# Shaping a nanobody against a Pseudomonas repeat protein

The target is a tetratricopeptide repeat protein, possibly one domain of it, from an unclassified Pseudomonas. The site is a largely helical surface near its N-terminus. Every structure and binding outcome here is predicted, and none is measured.

Target sequence: MPTYYHLGLALTDLGQYREAAEAFSTGLQRQPDYAWAYYARGIAYDHLGDKDDAKADFMKFSQIANKKYVLEEQKAKLAEYRISMP

Starting nanobody sequence: QVQLVESGGGSVQAGGSLRLSCAASGYTSGIDAFGWFRQAPGKEREGVAALILGLDKAYYADSVKGRFTVSLDNAKNTVYLQMNSLKPEDTALYYCAASFLRRTDDGYKPPYRYWGQGTQVTVSA

A model of the two together, with the target as the first chain:
Amino acid sequence: MPTYYHLGLALTDLGQYREAAEAFSTGLQRQPDYAWAYYARGIAYDHLGDKDDAKADFMKFSQIANKKYVLEEQKAKLAEYRISMP
Amino acid sequence: QVQLVESGGGSVQAGGSLRLSCAASGYTSGIDAFGWFRQAPGKEREGVAALILGLDKAYYADSVKGRFTVSLDNAKNTVYLQMNSLKPEDTALYYCAASFLRRTDDGYKPPYRYWGQGTQVTVSA
Repeated sequence: MPTYYHLGLALTDLGQYREAAEAFSTGLQRQPDYAWAYYARGIAYDHLGDKDDAKADFMKFSQIANKKYVLEEQKAKLAEYRISMP
Repeated sequence: QVQLVESGGGSVQAGGSLRLSCAASGYTSGIDAFGWFRQAPGKEREGVAALILGLDKAYYADSVKGRFTVSLDNAKNTVYLQMNSLKPEDTALYYCAASFLRRTDDGYKPPYRYWGQGTQVTVSA
């Protein structure tokens, strides 16, 4: 999982959002509870204009993430999708 | 701590080639990825290329595919960006970046923690 998470982040930096989402999905097949991969895939889908898929990933992140590590930047992005994370 | 020093920038005419170098020093054994980025005046920094060490594979932005190649010399801890068929649009300050990611941390972390100061590439028509 960490290797595919890092690949997905690098592909996001390169503007290859579809490929990034695929890399995150590959990692999630092995570790479906990796909260930050859902957030990062949601960001990739947001860039692609795939709003429903982005929202599903942001919702999953909000349900499983350790709130200790969630910063205001992530909370603001989730709020764009009307997802509250207290 | 890791330091990155870029070199090899300069001025070249369209169609020309340059090779950038990024020498890594310090605690380099923990580096998991290298990235090349660029920033033109008045524009946001953009990713150009990435080398993912765990996959031994390089990835490229669509704008540079087929023209740019990343390679690594492990003995020198130096990553290269070979830039061929240069265009005026490639004019930018080029940065090398390195990721040193902790495997046990589930918190959000950007992939690139260490950055060089940049080297200028200018491509004239």

Numbering runs sequentially along each chain and follows no antibody scheme. At the start, the nanobody's CDR2 residues I52, L55 and Y59 cluster on target L7, while its framework meets target D13 and Q16. From CDR3, L101, Y108 and P111 rest on target H6, W36 and L9, respectively. Mutations are always in the binder, and each design is compared with the baseline, the best design so far.

## 1. F100L, R102E and T104R

These CDR3 positions begin without stable target contacts. Together, the mutations are predicted to be beneficial, and they enter the baseline.

L100 grazes target H6, E102 grazes target P2, and R104 stays free. Binder D32 gains a hydrogen bond to H6 as L101 leaves it, and binder D106 settles on target Y69. The benefit may be indirect, through loop placement, and no single mutation can be credited.

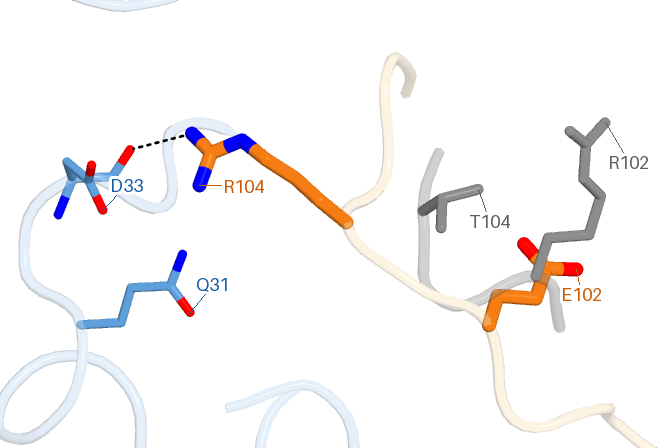
T104R and R102E near target Q31 and D33, with old side chains gray, new ones orange and target residues blue. Each close-up shows one of several predicted models, with close polar atoms joined by dashes; the text counts only contacts that most of the models share.

## 2. P110V

P110, in CDR3, has no lasting contact with the target. Replacing it is predicted to be neutral, so the baseline stands.

Valine finds no partner either, suggesting that this position matters little in the current pose.

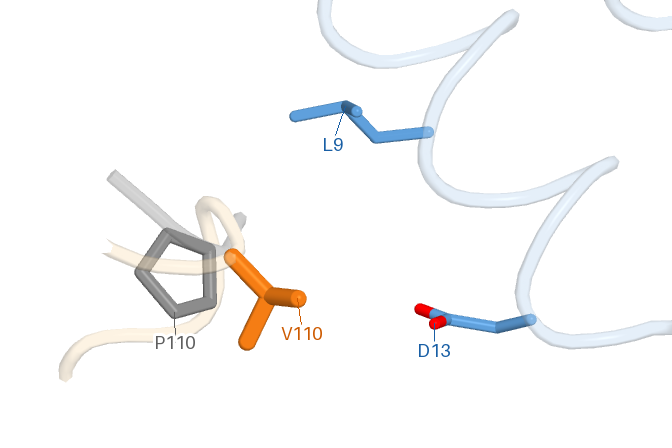
P110V with target L9 and D13.

## 3. I52F, R104Y and Y112F

I52 packs against target L7, R104 is unengaged, and Y112 only brushes target A10 and D13. The combination is predicted to be strongly deleterious and is dropped.

F52 reaches target L7 and A10, Y104 lies on Y5 and H6, and F112 meets A10, while binder L55 loses target T3. The added packing does not explain the result, though a ring at 52 might crowd CDR2.

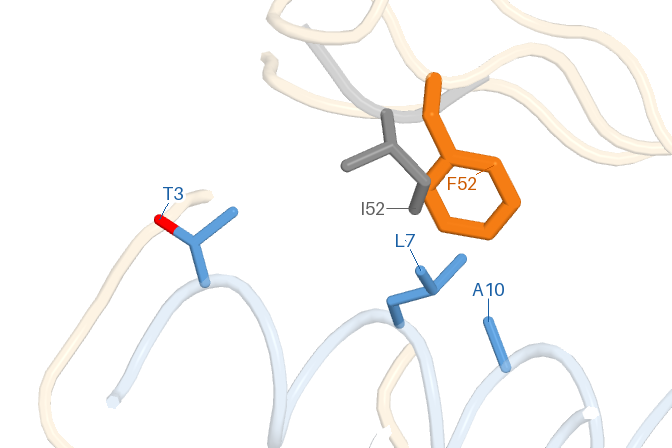
I52F with target T3, L7 and A10.

## 4. S99D

S99, in CDR3, makes glancing contact with target H6. Aspartate here is predicted to be beneficial and is carried forward.

D99 packs against H6, and the pose shifts. Binder D32 hydrogen-bonds to target T3, and binder G107 pairs its backbone with target A35 and W36, although D106 releases target Y69 and Y108 releases W36. A carboxylate is a plausible partner for histidine, but the new backbone pairing may matter too.

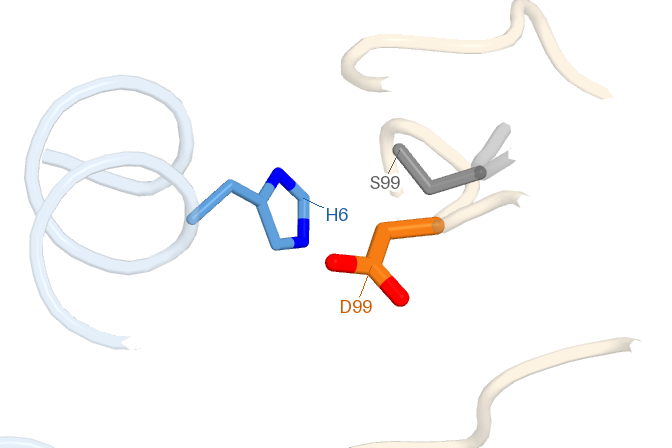
S99D with target H6.

## 5. P110V

In the shifted pose, P110 rests on target W36 and Y69. This time the mutation is predicted to be deleterious, and proline stays.

V110 holds neither ring, and the pose moves again. Binder Y108 regains W36, but the D99 contact with H6 and the hydrogen bonds to target T3 and A35 disappear. The substitution probably costs more now because the proline has contacts to lose.

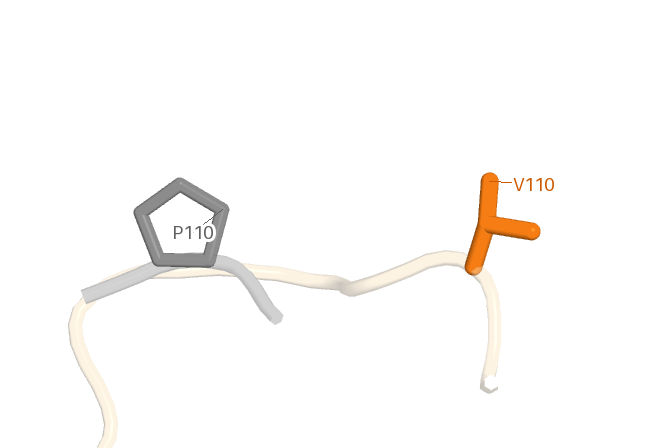
P110V, with the old binder laid onto the new pose and no target residue close enough to draw.

## 6. D105G

D105, in CDR3, packs against target P2 and Y34 and hydrogen-bonds to Y34. The predicted effect of removing its side chain is neutral, leaving the baseline unchanged.

The G105 backbone bonds to target Q31, while binder D32 and G107 lose their bonds to T3, A35 and W36. Those bonds and the aspartate appear replaceable here.

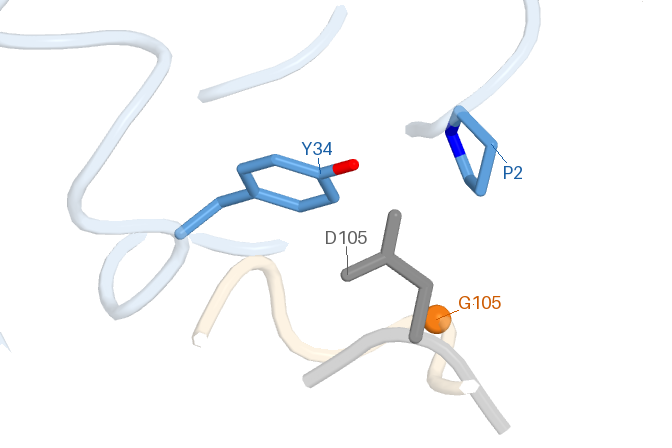
D105G with target P2 and Y34.

## 7. A50G, G54N and D105F

In CDR2, A50 skims target A10 and G54 skims target T3, while D105 lies against target P2 and Y34. This set is predicted to be severely deleterious and is discarded.

No reliable pose emerges, so there are no contacts to interpret. Since design 6 tolerates losing aspartate, phenylalanine's bulk or the altered CDR2 backbone preferences are likelier causes.

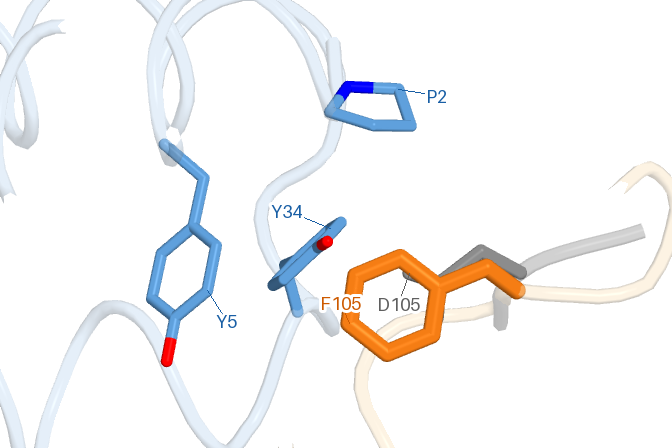
D105F with target P2, Y5 and Y34.

## 8. I52N, G107L and K109R

I52 sits on target L7. In CDR3, G107 pairs with the backbone of target A35 and W36, and K109 leans on target Y69. Changing all three is predicted to be strongly deleterious, and the baseline holds.

Again the binder cannot be placed with confidence. Asparagine is a poor match for leucine, and a side chain at 107 could obstruct the close backbone approach, but neither explanation is tested alone.

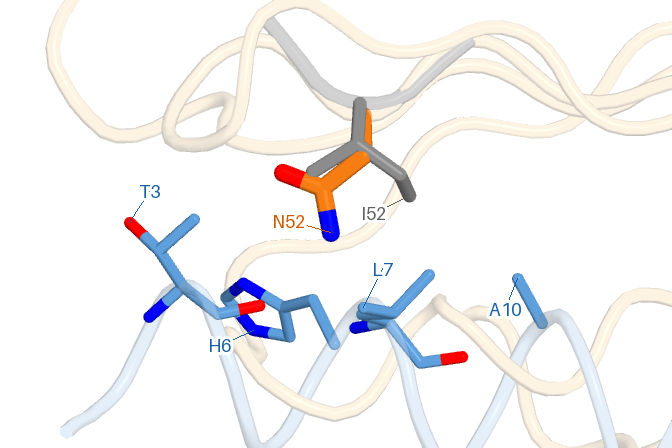
I52N, laid onto the earlier design's pose, with target T3, H6, L7 and A10.

## 9. K109G and P111V

K109 contacts target Y69, and P111 packs against target Y5 and L9. The pair is predicted to be beneficial and becomes part of the baseline.

The G109 backbone hydrogen-bonds to target Y34, and V111 adds H6 to the proline's partners. Binder R104, D106 and Y108 pick up target Y69, N66 and P2, respectively, while the D32–T3, D99–H6 and G107–A35 contacts lapse. Both mutations loosen the backbone, which may let CDR3 settle differently.

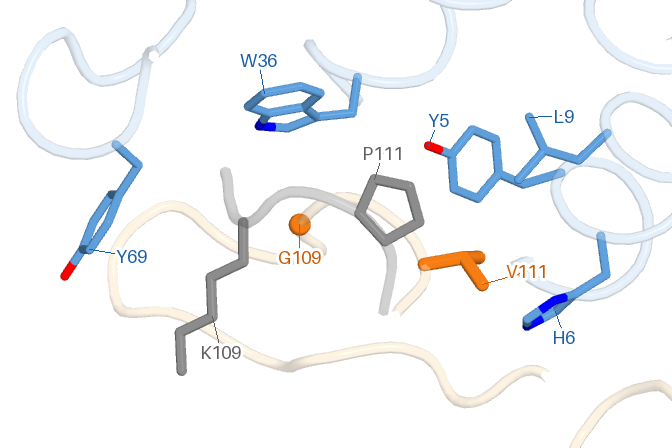
P111V and K109G with target Y5, H6, L9, W36 and Y69.

## 10. P110V, V111P and Y112K

P110 touches target W36, V111 covers target Y5, H6 and L9, and Y112 has no stable partner. The outcome is predicted to be beneficial, so all three mutations are kept.

V110 packs on target Y69, the restored P111 takes Y5 and W36, and K112 remains free. Binder D99 and L101 return to H6, and L101 adds target Y34, though the binder's L55–L7, D106–N66 and Y108–P2 packing is lost. Unlike in design 5, valine finds a partner and a proline still covers W36, which may explain why P110V now fits.

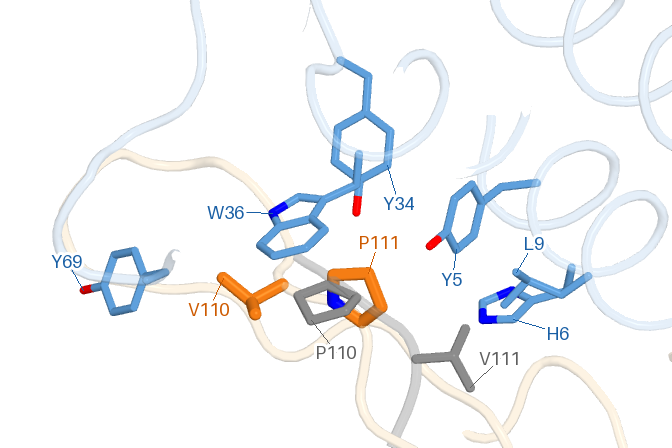
V111P and P110V with target Y5, H6, L9, Y34, W36 and Y69.

## 11. R104T and G109K

R104 lies against target Y69, and the G109 backbone bonds to target Y34. Restoring the starting residues is predicted to be neutral and is not adopted.

T104 packs on Y69 and hydrogen-bonds to it, while the K109 backbone bonds to target W36. A salt bridge with target K68 passes from binder D105 to D106, and L101 loses target Y5 and Y34. Gains and losses seem to cancel.

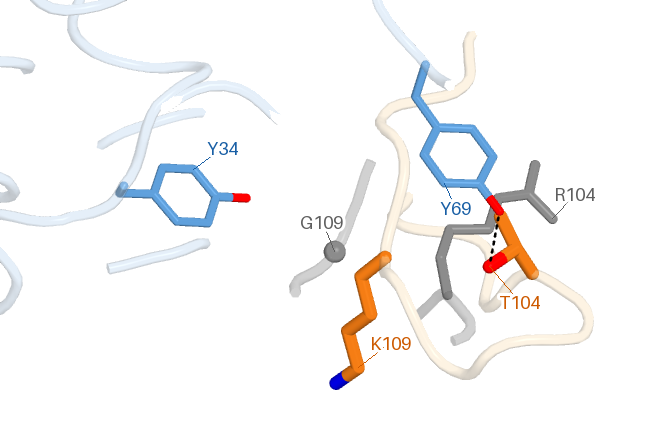
R104T and G109K with target Y34 and Y69.

## 12. I52P, L100I and R104I

I52 contacts target L7, L100 grazes target H6, and R104 rests on target Y69. These mutations are predicted to be deleterious as a group and are set aside.

P52 touches H6 and L7, I100 disengages, and I104 keeps Y69. Binder A50, L55 and Y108 gain contacts, but L101 loses target Y34. Proline may strain CDR2, though the contacts give no clear cause.

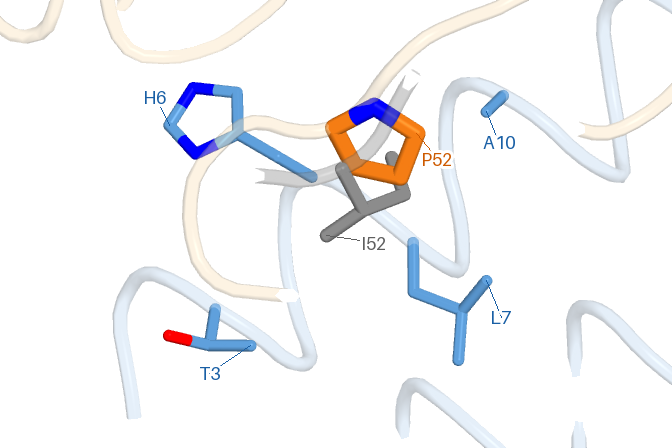
I52P with target T3, H6, L7 and A10.

## 13. D32L, R104I and D106I

D32, in CDR1, packs against target H6, R104 meets target Y69, and D106 hydrogen-bonds to target N66. Making all three hydrophobic is predicted to be deleterious, so the baseline remains.

L32 keeps H6, and I106 replaces residue 104 on Y69. Binder Y108 gains contacts along target D33 to A35, but L101 comes away from Y5, H6 and Y34. Losing that packing and the N66 bond probably outweighs the gains.

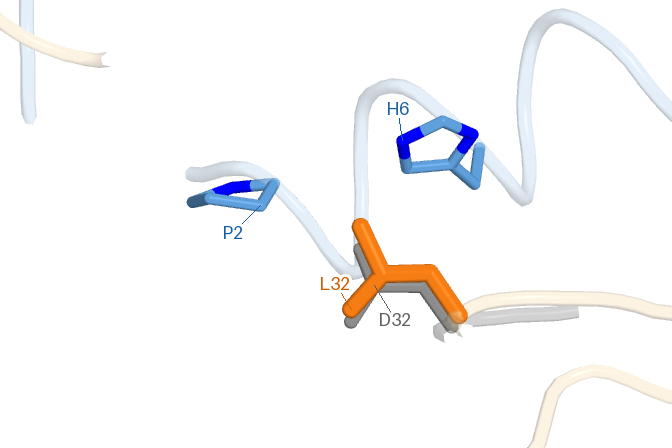
D32L with target P2 and H6.

## 14. D99F

D99 sits against target H6. Phenylalanine in its place is predicted to be deleterious and is rejected.

F99 still packs on H6, but binder D105 loses its hydrogen bond to target Y69, and binder Y108 leaves target D33. With aspartate outperforming both serine and phenylalanine, a compact acid seems to suit H6 and the surrounding loop.

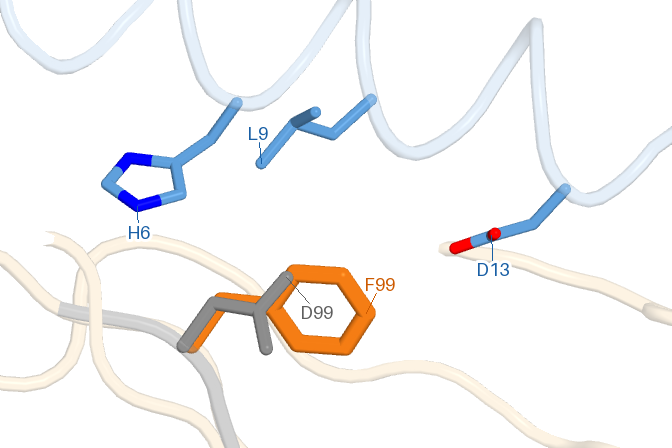
D99F with target H6, L9 and D13.

## 15. Y59L, L101G and D106L

Y59 packs on target L7, L101 spans target P2, Y5, H6 and Y34, and D106 bonds to target N66. The predicted effect is strongly deleterious, and none of these mutations is kept.

L59 spreads across target L7, L11 and L14, but G101 and L106 lose hold of the target. Binder D105 also loses K68 and Y69, and Y108 its bond to D33. Removing the well-packed L101 side chain is a likely contributor, although it is not isolated.

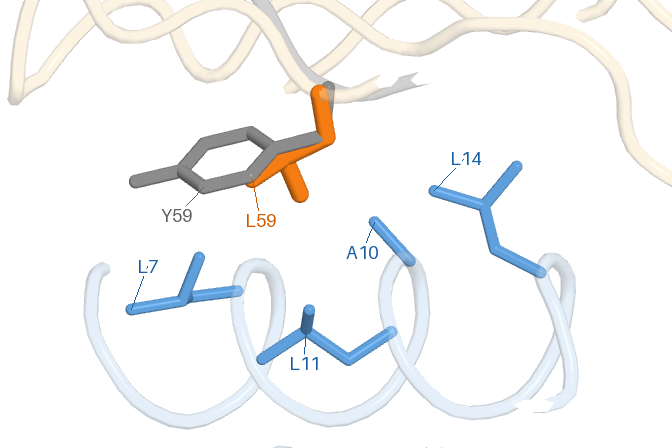
Y59L with target L7, A10, L11 and L14.

## 16. I52Y, D105Y and Y108K

I52 rests on target L7, D105 forms a salt bridge with target K68 and a hydrogen bond to Y69, and Y108 packs on and bonds to target D33. Together, the replacements are predicted to be severely deleterious, and the baseline survives.

Y52 covers target T3, H6 and L7 and bonds to the T3 backbone, while K108 forms a salt bridge with D33. However, Y105 merely brushes Y69, binder L101 loses Y34, and binder D99 sits close to target D13. The lost K68 bridge and repulsion between these aspartates may both contribute.

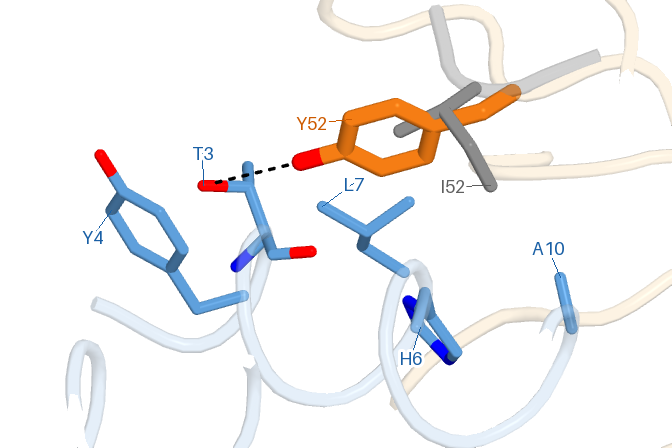
I52Y with target T3, Y4, H6, L7 and A10.

## What this target favors

Design 10 is the best overall, with a confidently modelled interface and far better predicted binding than the start. It carries S99D, F100L, R102E, T104R, K109G, P110V and Y112K.

Final nanobody sequence: QVQLVESGGGSVQAGGSLRLSCAASGYTSGIDAFGWFRQAPGKEREGVAALILGLDKAYYADSVKGRFTVSLDNAKNTVYLQMNSLKPEDTALYYCAADLLERRDDGYGVPKRYWGQGTQVTVSA

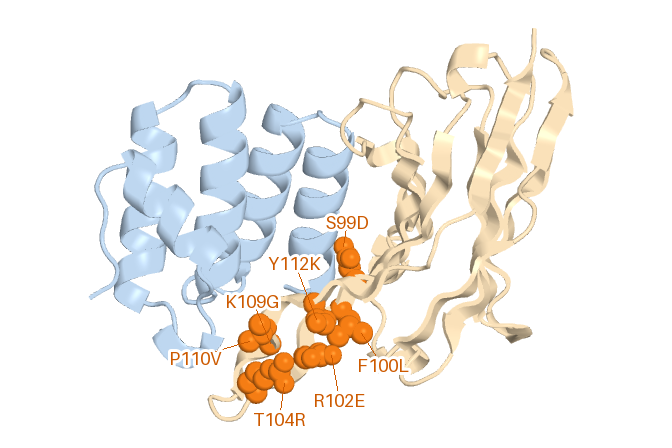
The final complex, with the target pale blue, the binder pale orange and side chains that differ from the start as orange spheres.

The predictions favor hydrophobic CDR2 packing, with binder I52 and Y59 on target L7 and L55 on target T3. Binder F37, G47 and R113 meet target D13, and Y60 bonds to Q16, though these positions are never varied.

Around target H6, they favor aspartate at binder 99, the clearest single gain, beside D32 and an aliphatic L101 that also reaches target P2, Y5 and Y34. Binder V110 and P111 cover target Y69, Y5 and W36, an arrangement that depends on the neighboring loop sequence. Polar contacts complete the modelled interface: binder D105 with target K68 and Y69, D106 with N66, Y108 with D33, and the G109 backbone with Y34. Positions 104 and 109 accept more than one pairing.

The predictions argue against phenylalanine at 99. They also disfavor replacing I52, stripping the L101 side chain, or putting bulky hydrophobic residues at 105 to 107, although that evidence comes only from combined mutations. Extra contacts in one place do not reliably improve predicted binding when CDR3 loses its hold elsewhere.